Target, a cobalamin B12-binding domain-containing protein from Rhodovulum sp.: MGAARLQAILRELSAPWVTDAMTPADAPNVMLIVPLEEFHTLGGMSAASQLRRMGISVCLCLGQSEEEILQKVAARRFDMIAISVSCRQKLDAARRLIGEIRAAASGAVPIVIGGRVVETSDDVCALTGADHATADPREALNLCGVRAPVPAPHDRLARI

Starting design, a 63-residue minibinder: RRFTLEELRELFERVFEGAGEPPSEEKMKEYADFLNDPPATEEDLQEVVRYLERVAERRRAAQ

Co-folded model of the target and the binder:
């Protein structure tokens, strides 16, 4: 069983954190969902790091289940939710997740599809119910009306 | 908090116990960059560890 082992590891790693970091109350709050693909999540991690350097609070979901994602969506309000989708075959799953997110969220939230699927497919929004489709994090923020407190250098943003 | 490569190597070895090879040194440096620049929150670290454990469990189940 992996749950007890994982909890022990997390407990050991958390011990050096004697005080929690405080997030500014007015920081933009973004969720970035990256499906489980072995060792292919580094683009999502880089994007999250870069958004955080821009003063954005980022909830990074790496390969989490739909249930885990929905629990977070129900517990927190987000100014944007971005979902990384790699190919057309996964658009049906993205559509289902987006529907569940909208049902679980306490208010309207813009939902963006990113990832390689955007480079190879038109009509991603129509196929999924997403509000926007772009792999460019700056464009995603602009389309969703999220103003970053610190501007990012253009050549350093990882694609969603 | 910042993580040394040695701390990450120990973490990866522990997470991938019985699950084949852990991520390469190149990938481990990429995780270090994510966790250290900007310095990760506790939530970030928890998310990375949960992800890696899921990868390891998937590999164990395939054996």
């Amino acid at each position: 069983m992996g749950a007890a082992r994982l909890q022990a590891i997390l407990r050991e790693l958390s011990a050096p954190w004697v005080t929690d970091a405080m997030t500014p109350a007015d920081a933009p709050n973004v969720m970035l969902i990256v499906p489980l693909e072995e060792f292919h999540t580094l683009g999502g991690m880089s994007a999250a790091s870069q958004l955080r350097r821009m003063g954005i609070s980022v909830c990074l979901c790496l390969g989490q289940s739909e249930e885990e994602i929905l629990q977070k969506v129900a517990a927190r309000r987000f100014d944007m939710i971005a979902i990384s989708v790699s190919c057309r075959q996964k658009l049906d799953a993205a559509r289902r997740l987006i529907g569940e997110i909208r049902a679980a969220a306490s208010g309207a939230v813009p939902i963006v599809i990113g990832g390689r699927v955007v480079e190879t497919s038109d009509d991603v929004c129509a196929l999924t119910g997403a509000d926007h489709a772009t792999a460019d994090p700056r464009e995603a923020l602009n389309l969703c009306g999220v103003r970053a407190p610190v501007p990012a250098p253009h050549d350093r943003l990882a694609r969603i | 908090r910042r993580f040394t490569l040695e701390e990450l190597r120990e973490l990866f070895e522990r997470v991938f116990e019985g699950a084949g090879e852990p991520p390469s040194e190149e990938k481990m440096k990429e995780y270090a960059d994510f966790l250290n620049d900007p310095p990760a929150t506790e939530e970030d670290l928890q998310e990375v560890v949960r992800y890696l454990e899921r990868v390891a469990e998937r590999r164990r189940a395939a054996q």

The site on the target combines helical nonpolar residues (Leu10, Leu13, Leu42, Met45), loops bearing Trp17, Leu36 and Phe39, and a strand carrying Leu60 and Leu62. Charged residues include Arg52, Arg53, Glu68 and Lys72. Every structure and binding effect described here is computed, not measured. Each mutant is built on the best design so far, the incumbent, and compared with it.

The first mutant, L45F with R54E, is predicted to lose strength against the incumbent. In the binder's third helix, Leu45 lies against target Leu13 and Trp17, while Arg54 hydrogen-bonds to target Gly63's backbone and pairs with Glu68. The mutant has no reliable pose, but placing glutamate beside glutamate plausibly causes repulsion.

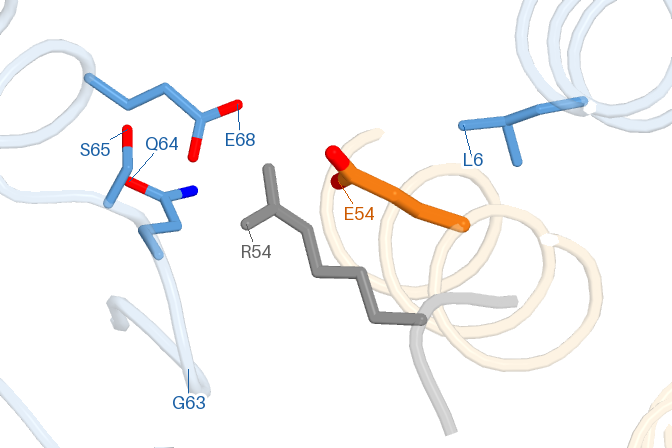
R54E overlaid on the earlier pose near target Gly63 and Glu68, with the old side chain gray, the new orange and target residues blue. In every panel, a dashed line is a polar contact in that particular model; the description keeps to bonds found in a majority of the models.

Our model estimates that E43L with R59F diminishes binding. Also in the third helix, Glu43 only grazes the target and Arg59 rests on target Phe39. Both edits trade charge for a nonpolar group, but the mutant's placement is uncertain and the cause unclear.

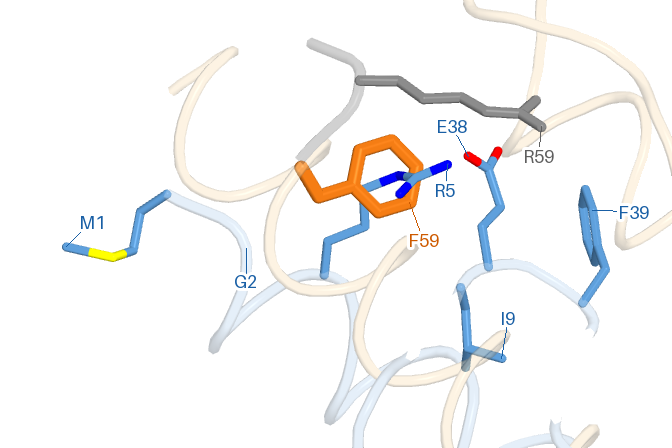
R59F overlaid on the earlier pose near target Glu38 and Phe39.

One would expect F34V with R54L to bind more weakly than the incumbent. Phe34, in the binder's second helix, covers target Met45 and Leu60. No dependable pose emerges; valine may be too short there, and leucine cannot make Arg54's polar bonds.

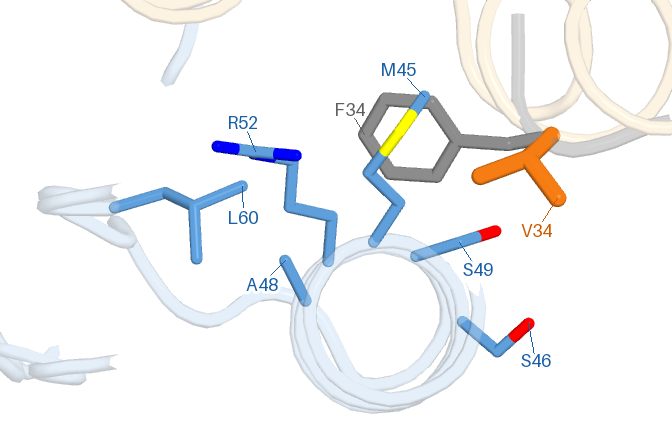
F34V near target Met45 and Leu60.

Under R14K with F34W, predicted binding is impaired. Arg14, in the binder's first helix, contacts target Arg5 and Ile9 and forms a salt bridge with Glu12. Lysine keeps that charge, while tryptophan enlarges the ring at 34. Crowding is possible, though the pose is too uncertain to tell.

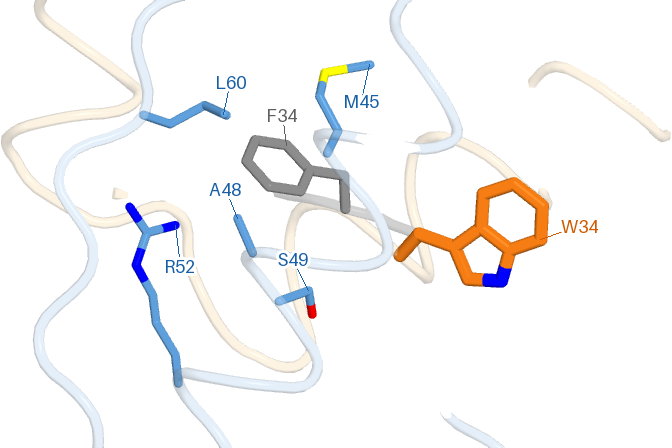
F34W overlaid on the earlier pose near target Met45 and Leu60.

The V15Q, K27V mutant keeps about the incumbent's predicted strength, and the incumbent stays. The binder's first helix loses Val15's backbone hydrogen bond to target Arg5, and its second loses Lys27's contact with target Leu42. New packing elsewhere, on target Ile9 and Gly63, may compensate.

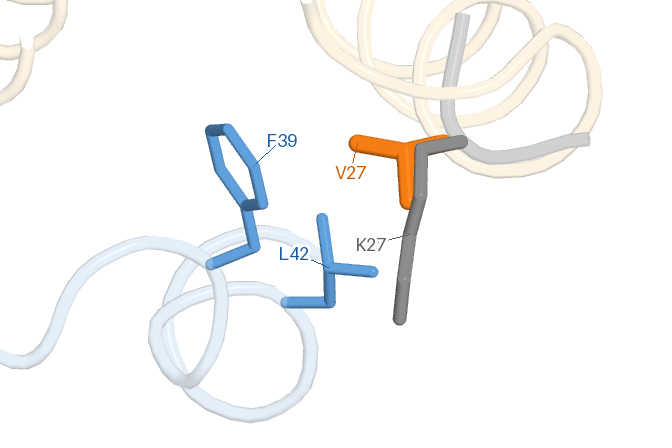
K27V near target Phe39 and Leu42.

The model estimates that L45F with E47W weakens binding. Glu47, in the binder's third helix, hydrogen-bonds to target Gln64 and Leu62's backbone and pairs with Lys72. Tryptophan cannot reproduce that network, although with two enlarged side chains and no trustworthy pose, either edit could be responsible.

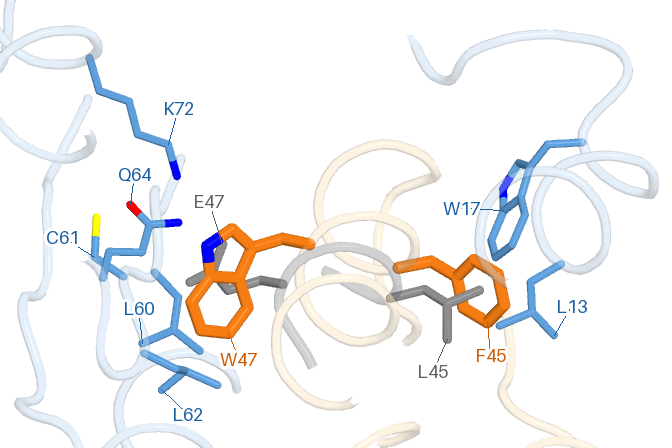
E47W and L45F overlaid on the earlier pose near target Trp17, Gln64 and Lys72.

One would expect E30Q with Y31F to bind more tightly, and this mutant becomes the incumbent. In the second helix, Gln30 still touches target Leu42, while Phe31 keeps tyrosine's contacts with target Leu42 and Met45 and adds Phe39. Shedding a charge and a hydroxyl may suit this nonpolar patch.

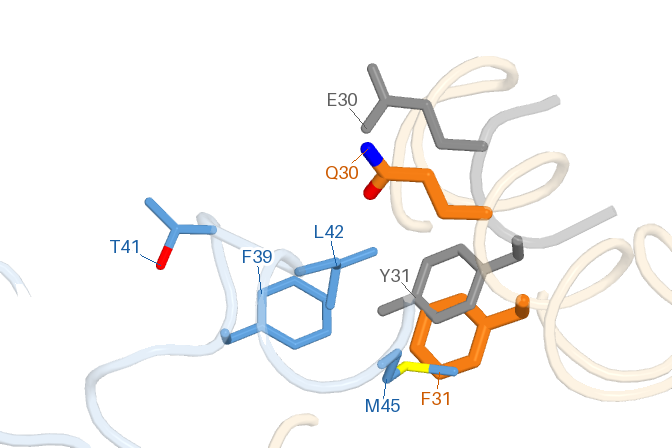
Y31F and E30Q near target Phe39, Leu42 and Met45.

Computed binding under F34E with E53V is severely impaired. Glutamate puts a charge where the binder's ring met target Met45, Arg52 and Leu60. Valine removes a third-helix salt bridge to target Arg5. Both are plausible costs, and the mutant cannot be placed reliably.

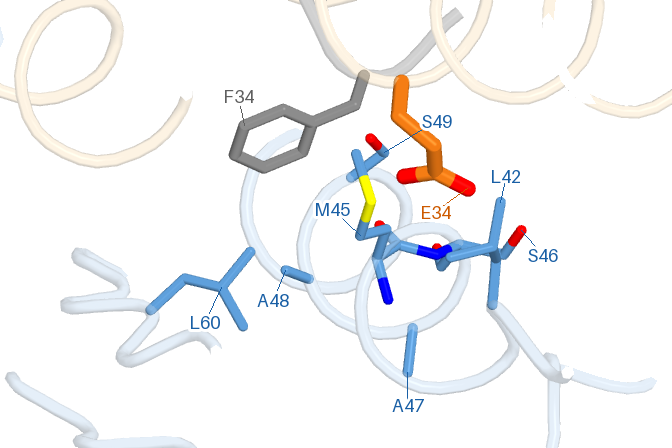
F34E overlaid on the earlier pose near target Met45 and Leu60.

The K27M, L45N mutant loses predicted strength against the incumbent. Met27 keeps contact with target Leu42 but drops Phe39 and a hydrogen bond to His40's backbone. Where binder Leu45 reached target Leu10, Leu13 and Trp17, asparagine reaches only Trp17, suggesting that a polar group fills this hydrophobic spot poorly.

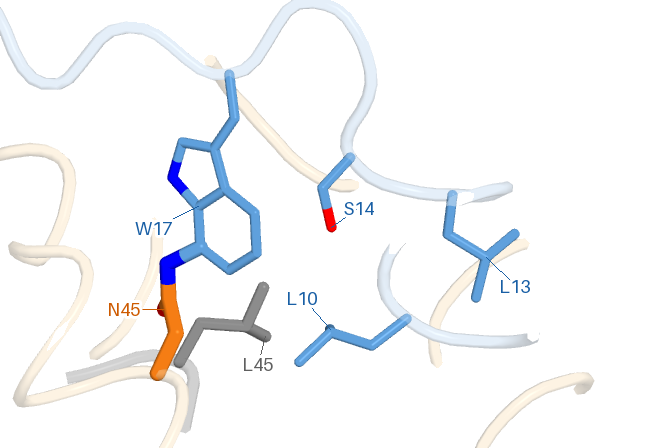
L45N near target Leu10, Leu13 and Trp17.

Our model estimates that F34L with V55N sharply diminishes binding. Leucine removes the ring at 34, and asparagine replaces a third-helix valine lying against target Leu36 and Phe39. Two nonpolar contacts may suffer at once, though no credible pose is available to check.

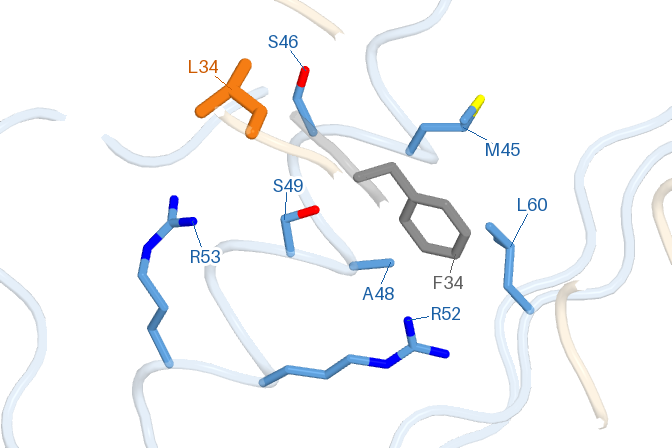
F34L overlaid on the earlier pose near target Met45, Arg52 and Leu60.

One would expect K27Q with P39V to bind far more tightly, and both edits carry forward. Gln27 retains target Phe39 and Leu42 but gives up His40. In the loop before the binder's third helix, Pro39 made no lasting contact, whereas Val39 rests against target Ser49 and Arg52. That added packing, perhaps helped by a freer backbone, is a likely contributor.

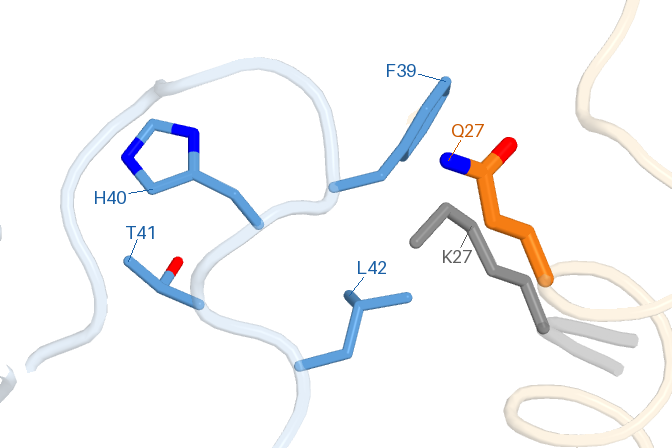
K27Q near target Phe39, His40 and Leu42.

Under Q27N with E53Q, predicted binding is roughly preserved, and the incumbent stands. The shorter amide at 27 still reaches target Phe39 and Leu42. Gln53 loses glutamate's contact with target Met1, which appears to matter little.

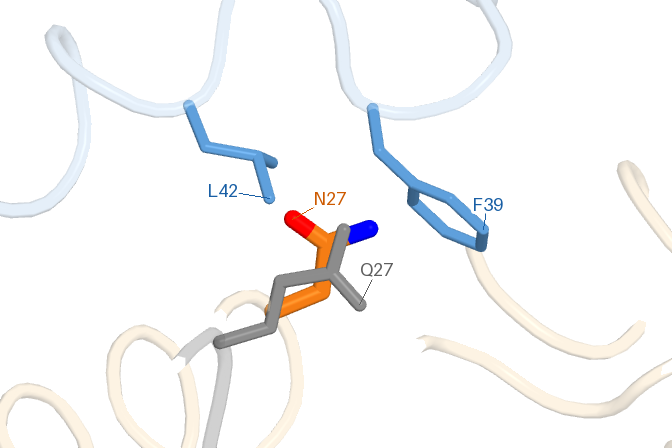
Q27N near target Phe39 and Leu42.

The D44E, E47T mutant loses much of the incumbent's predicted strength. In the third helix, Glu44 preserves aspartate's salt bridge to target Arg52. Thr47 touches target Leu62 but loses the bonds to its backbone, Gln64 and Lys72. That short, neutral side chain is the likelier culprit, although contacts with target Leu60 and Asp20 also disappear elsewhere.

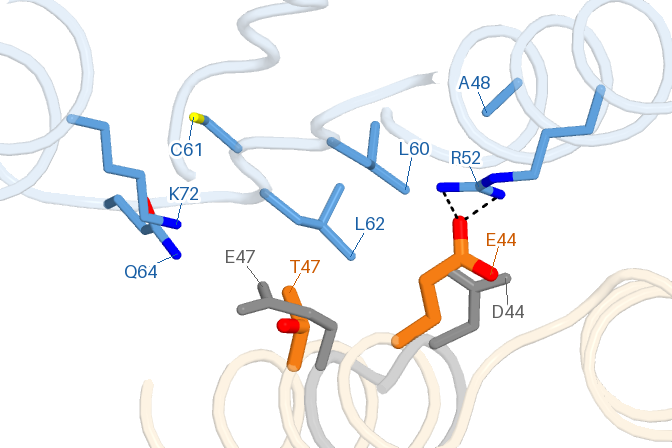
E47T and D44E near target Arg52, Leu62, Gln64 and Lys72.

The model estimates that F34L with A40D greatly weakens binding. The binder again loses its ring against target Met45 and Leu60, and gains a charge at a loop position that skims target Trp17 and Arg52. The pose is unresolved, as with every Phe34 replacement so far, which points to that ring without isolating it.

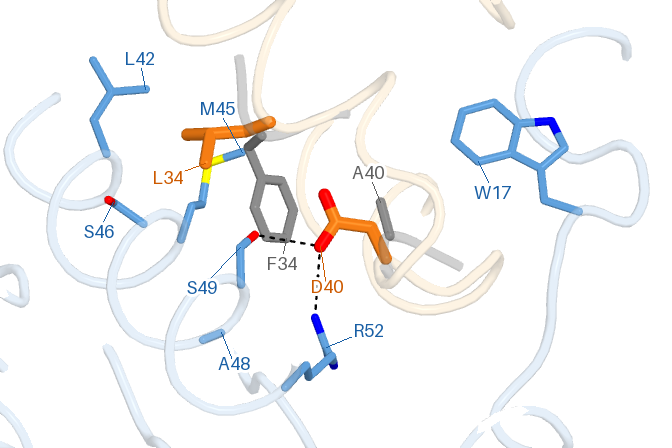
F34L and A40D near target Trp17, Met45 and Arg52.

One would expect V39P with L45F to bind far more weakly. Restoring proline removes the loop's packing on target Ser49 and Arg52, supporting a role for Val39. Phe45 keeps target Leu13 and Trp17 and adds Leu10, but binder Glu42 loses its hydrogen bond to target Ser14, so the larger ring may displace its neighbors.

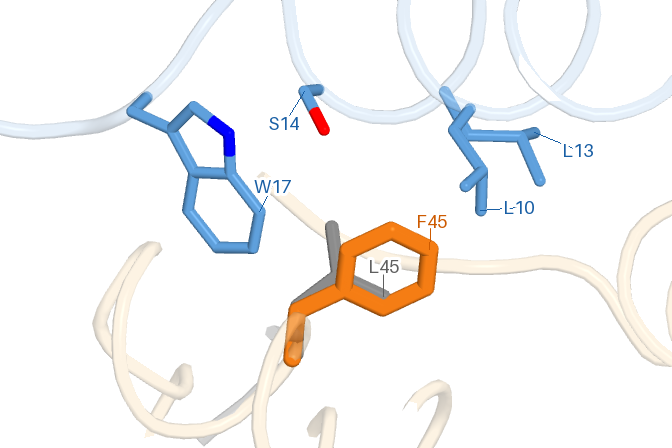
L45F near target Leu10, Leu13, Ser14 and Trp17.

Predicted binding under D37L with E53W is badly impaired. The binder's loop residue Asp37 forms a salt bridge with target Arg53, whereas leucine merely brushes Ser49. Trp53 meets target Leu6 instead of Met1, and contacts with target Leu13, Trp17 and Phe39 fall away elsewhere. The lost charge pair, a shift caused by tryptophan's bulk, or both could explain this.

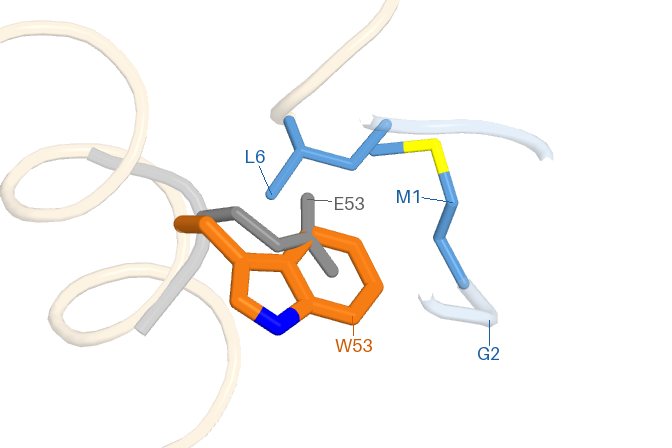
E53W near target Met1 and Leu6.

The R1M, F31Y mutant roughly matches the incumbent's predicted strength and is not adopted. Neither residue at the binder's N-terminus holds a contact. Tyr31 trades packing on target Phe39 and Leu42 for a hydrogen bond to target Thr41, keeping Met45. Either ring seems acceptable, so the earlier gain cannot be credited simply to removing the hydroxyl.

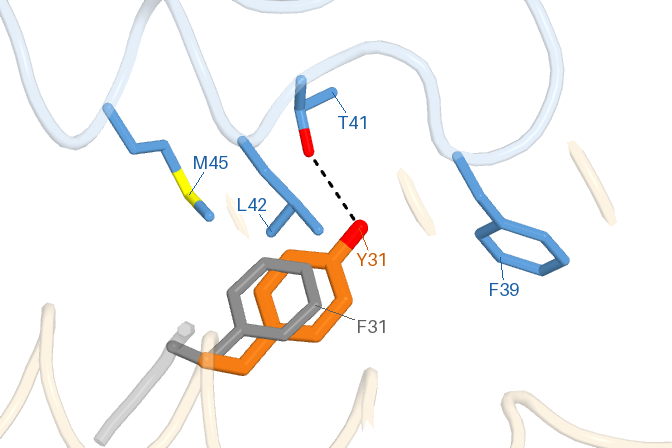
F31Y near target Phe39, Thr41, Leu42 and Met45.

Our model estimates that L11V with V55I boosts binding, making this the new incumbent. Val11, in the first helix, keeps leucine's contact with target Leu13. Ile55 adds target Leu36 to valine's contact with Glu38, and binder Ala40 settles against target Trp17. Isoleucine's extra carbon may fill space, though the two edits are not separated.

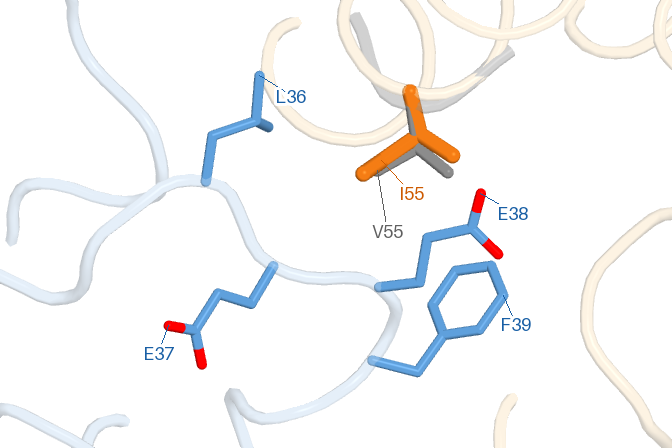
V55I near target Leu36 and Glu38.

The best design overall carries L11V, K27Q, E30Q, Y31F, P39V and V55I. It is predicted to bind far better than the start, with a confidently modelled interface.

Final sequence: RRFTLEELREVFERVFEGAGEPPSEEQMKQFADFLNDPVATEEDLQEVVRYLERIAERRRAAQ

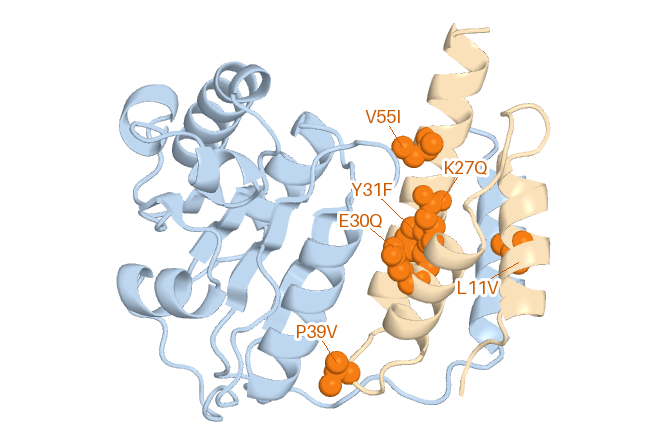
The final complex, with the target pale blue, the binder pale orange and side chains that differ from the start as orange spheres.

The predictions favor closely fitted nonpolar side chains at the binder's core contacts: Phe34 on target Met45 and Leu60, Leu45 on target Leu13 and Trp17, Val39 on target Ser49 and Arg52, and Ile55 on target Leu36. Binder position 31 accepts phenylalanine or tyrosine, 27 and 30 accommodate neutral amides, and Tyr51, never varied, contacts the target's Phe39 loop.

Around these, the predictions favor keeping complementary polar groups: binder Glu47 by target Leu62 and Gln64, acids at binder 37 and 44 facing target Arg53 and Arg52, and binder Arg54 facing target Glu68. They disfavor replacing Phe34, putting phenylalanine or asparagine at 45, restoring proline at 39, and removing those polar partners. Because every mutant carries two edits, these preferences remain inferences, best supported where several mutants agree.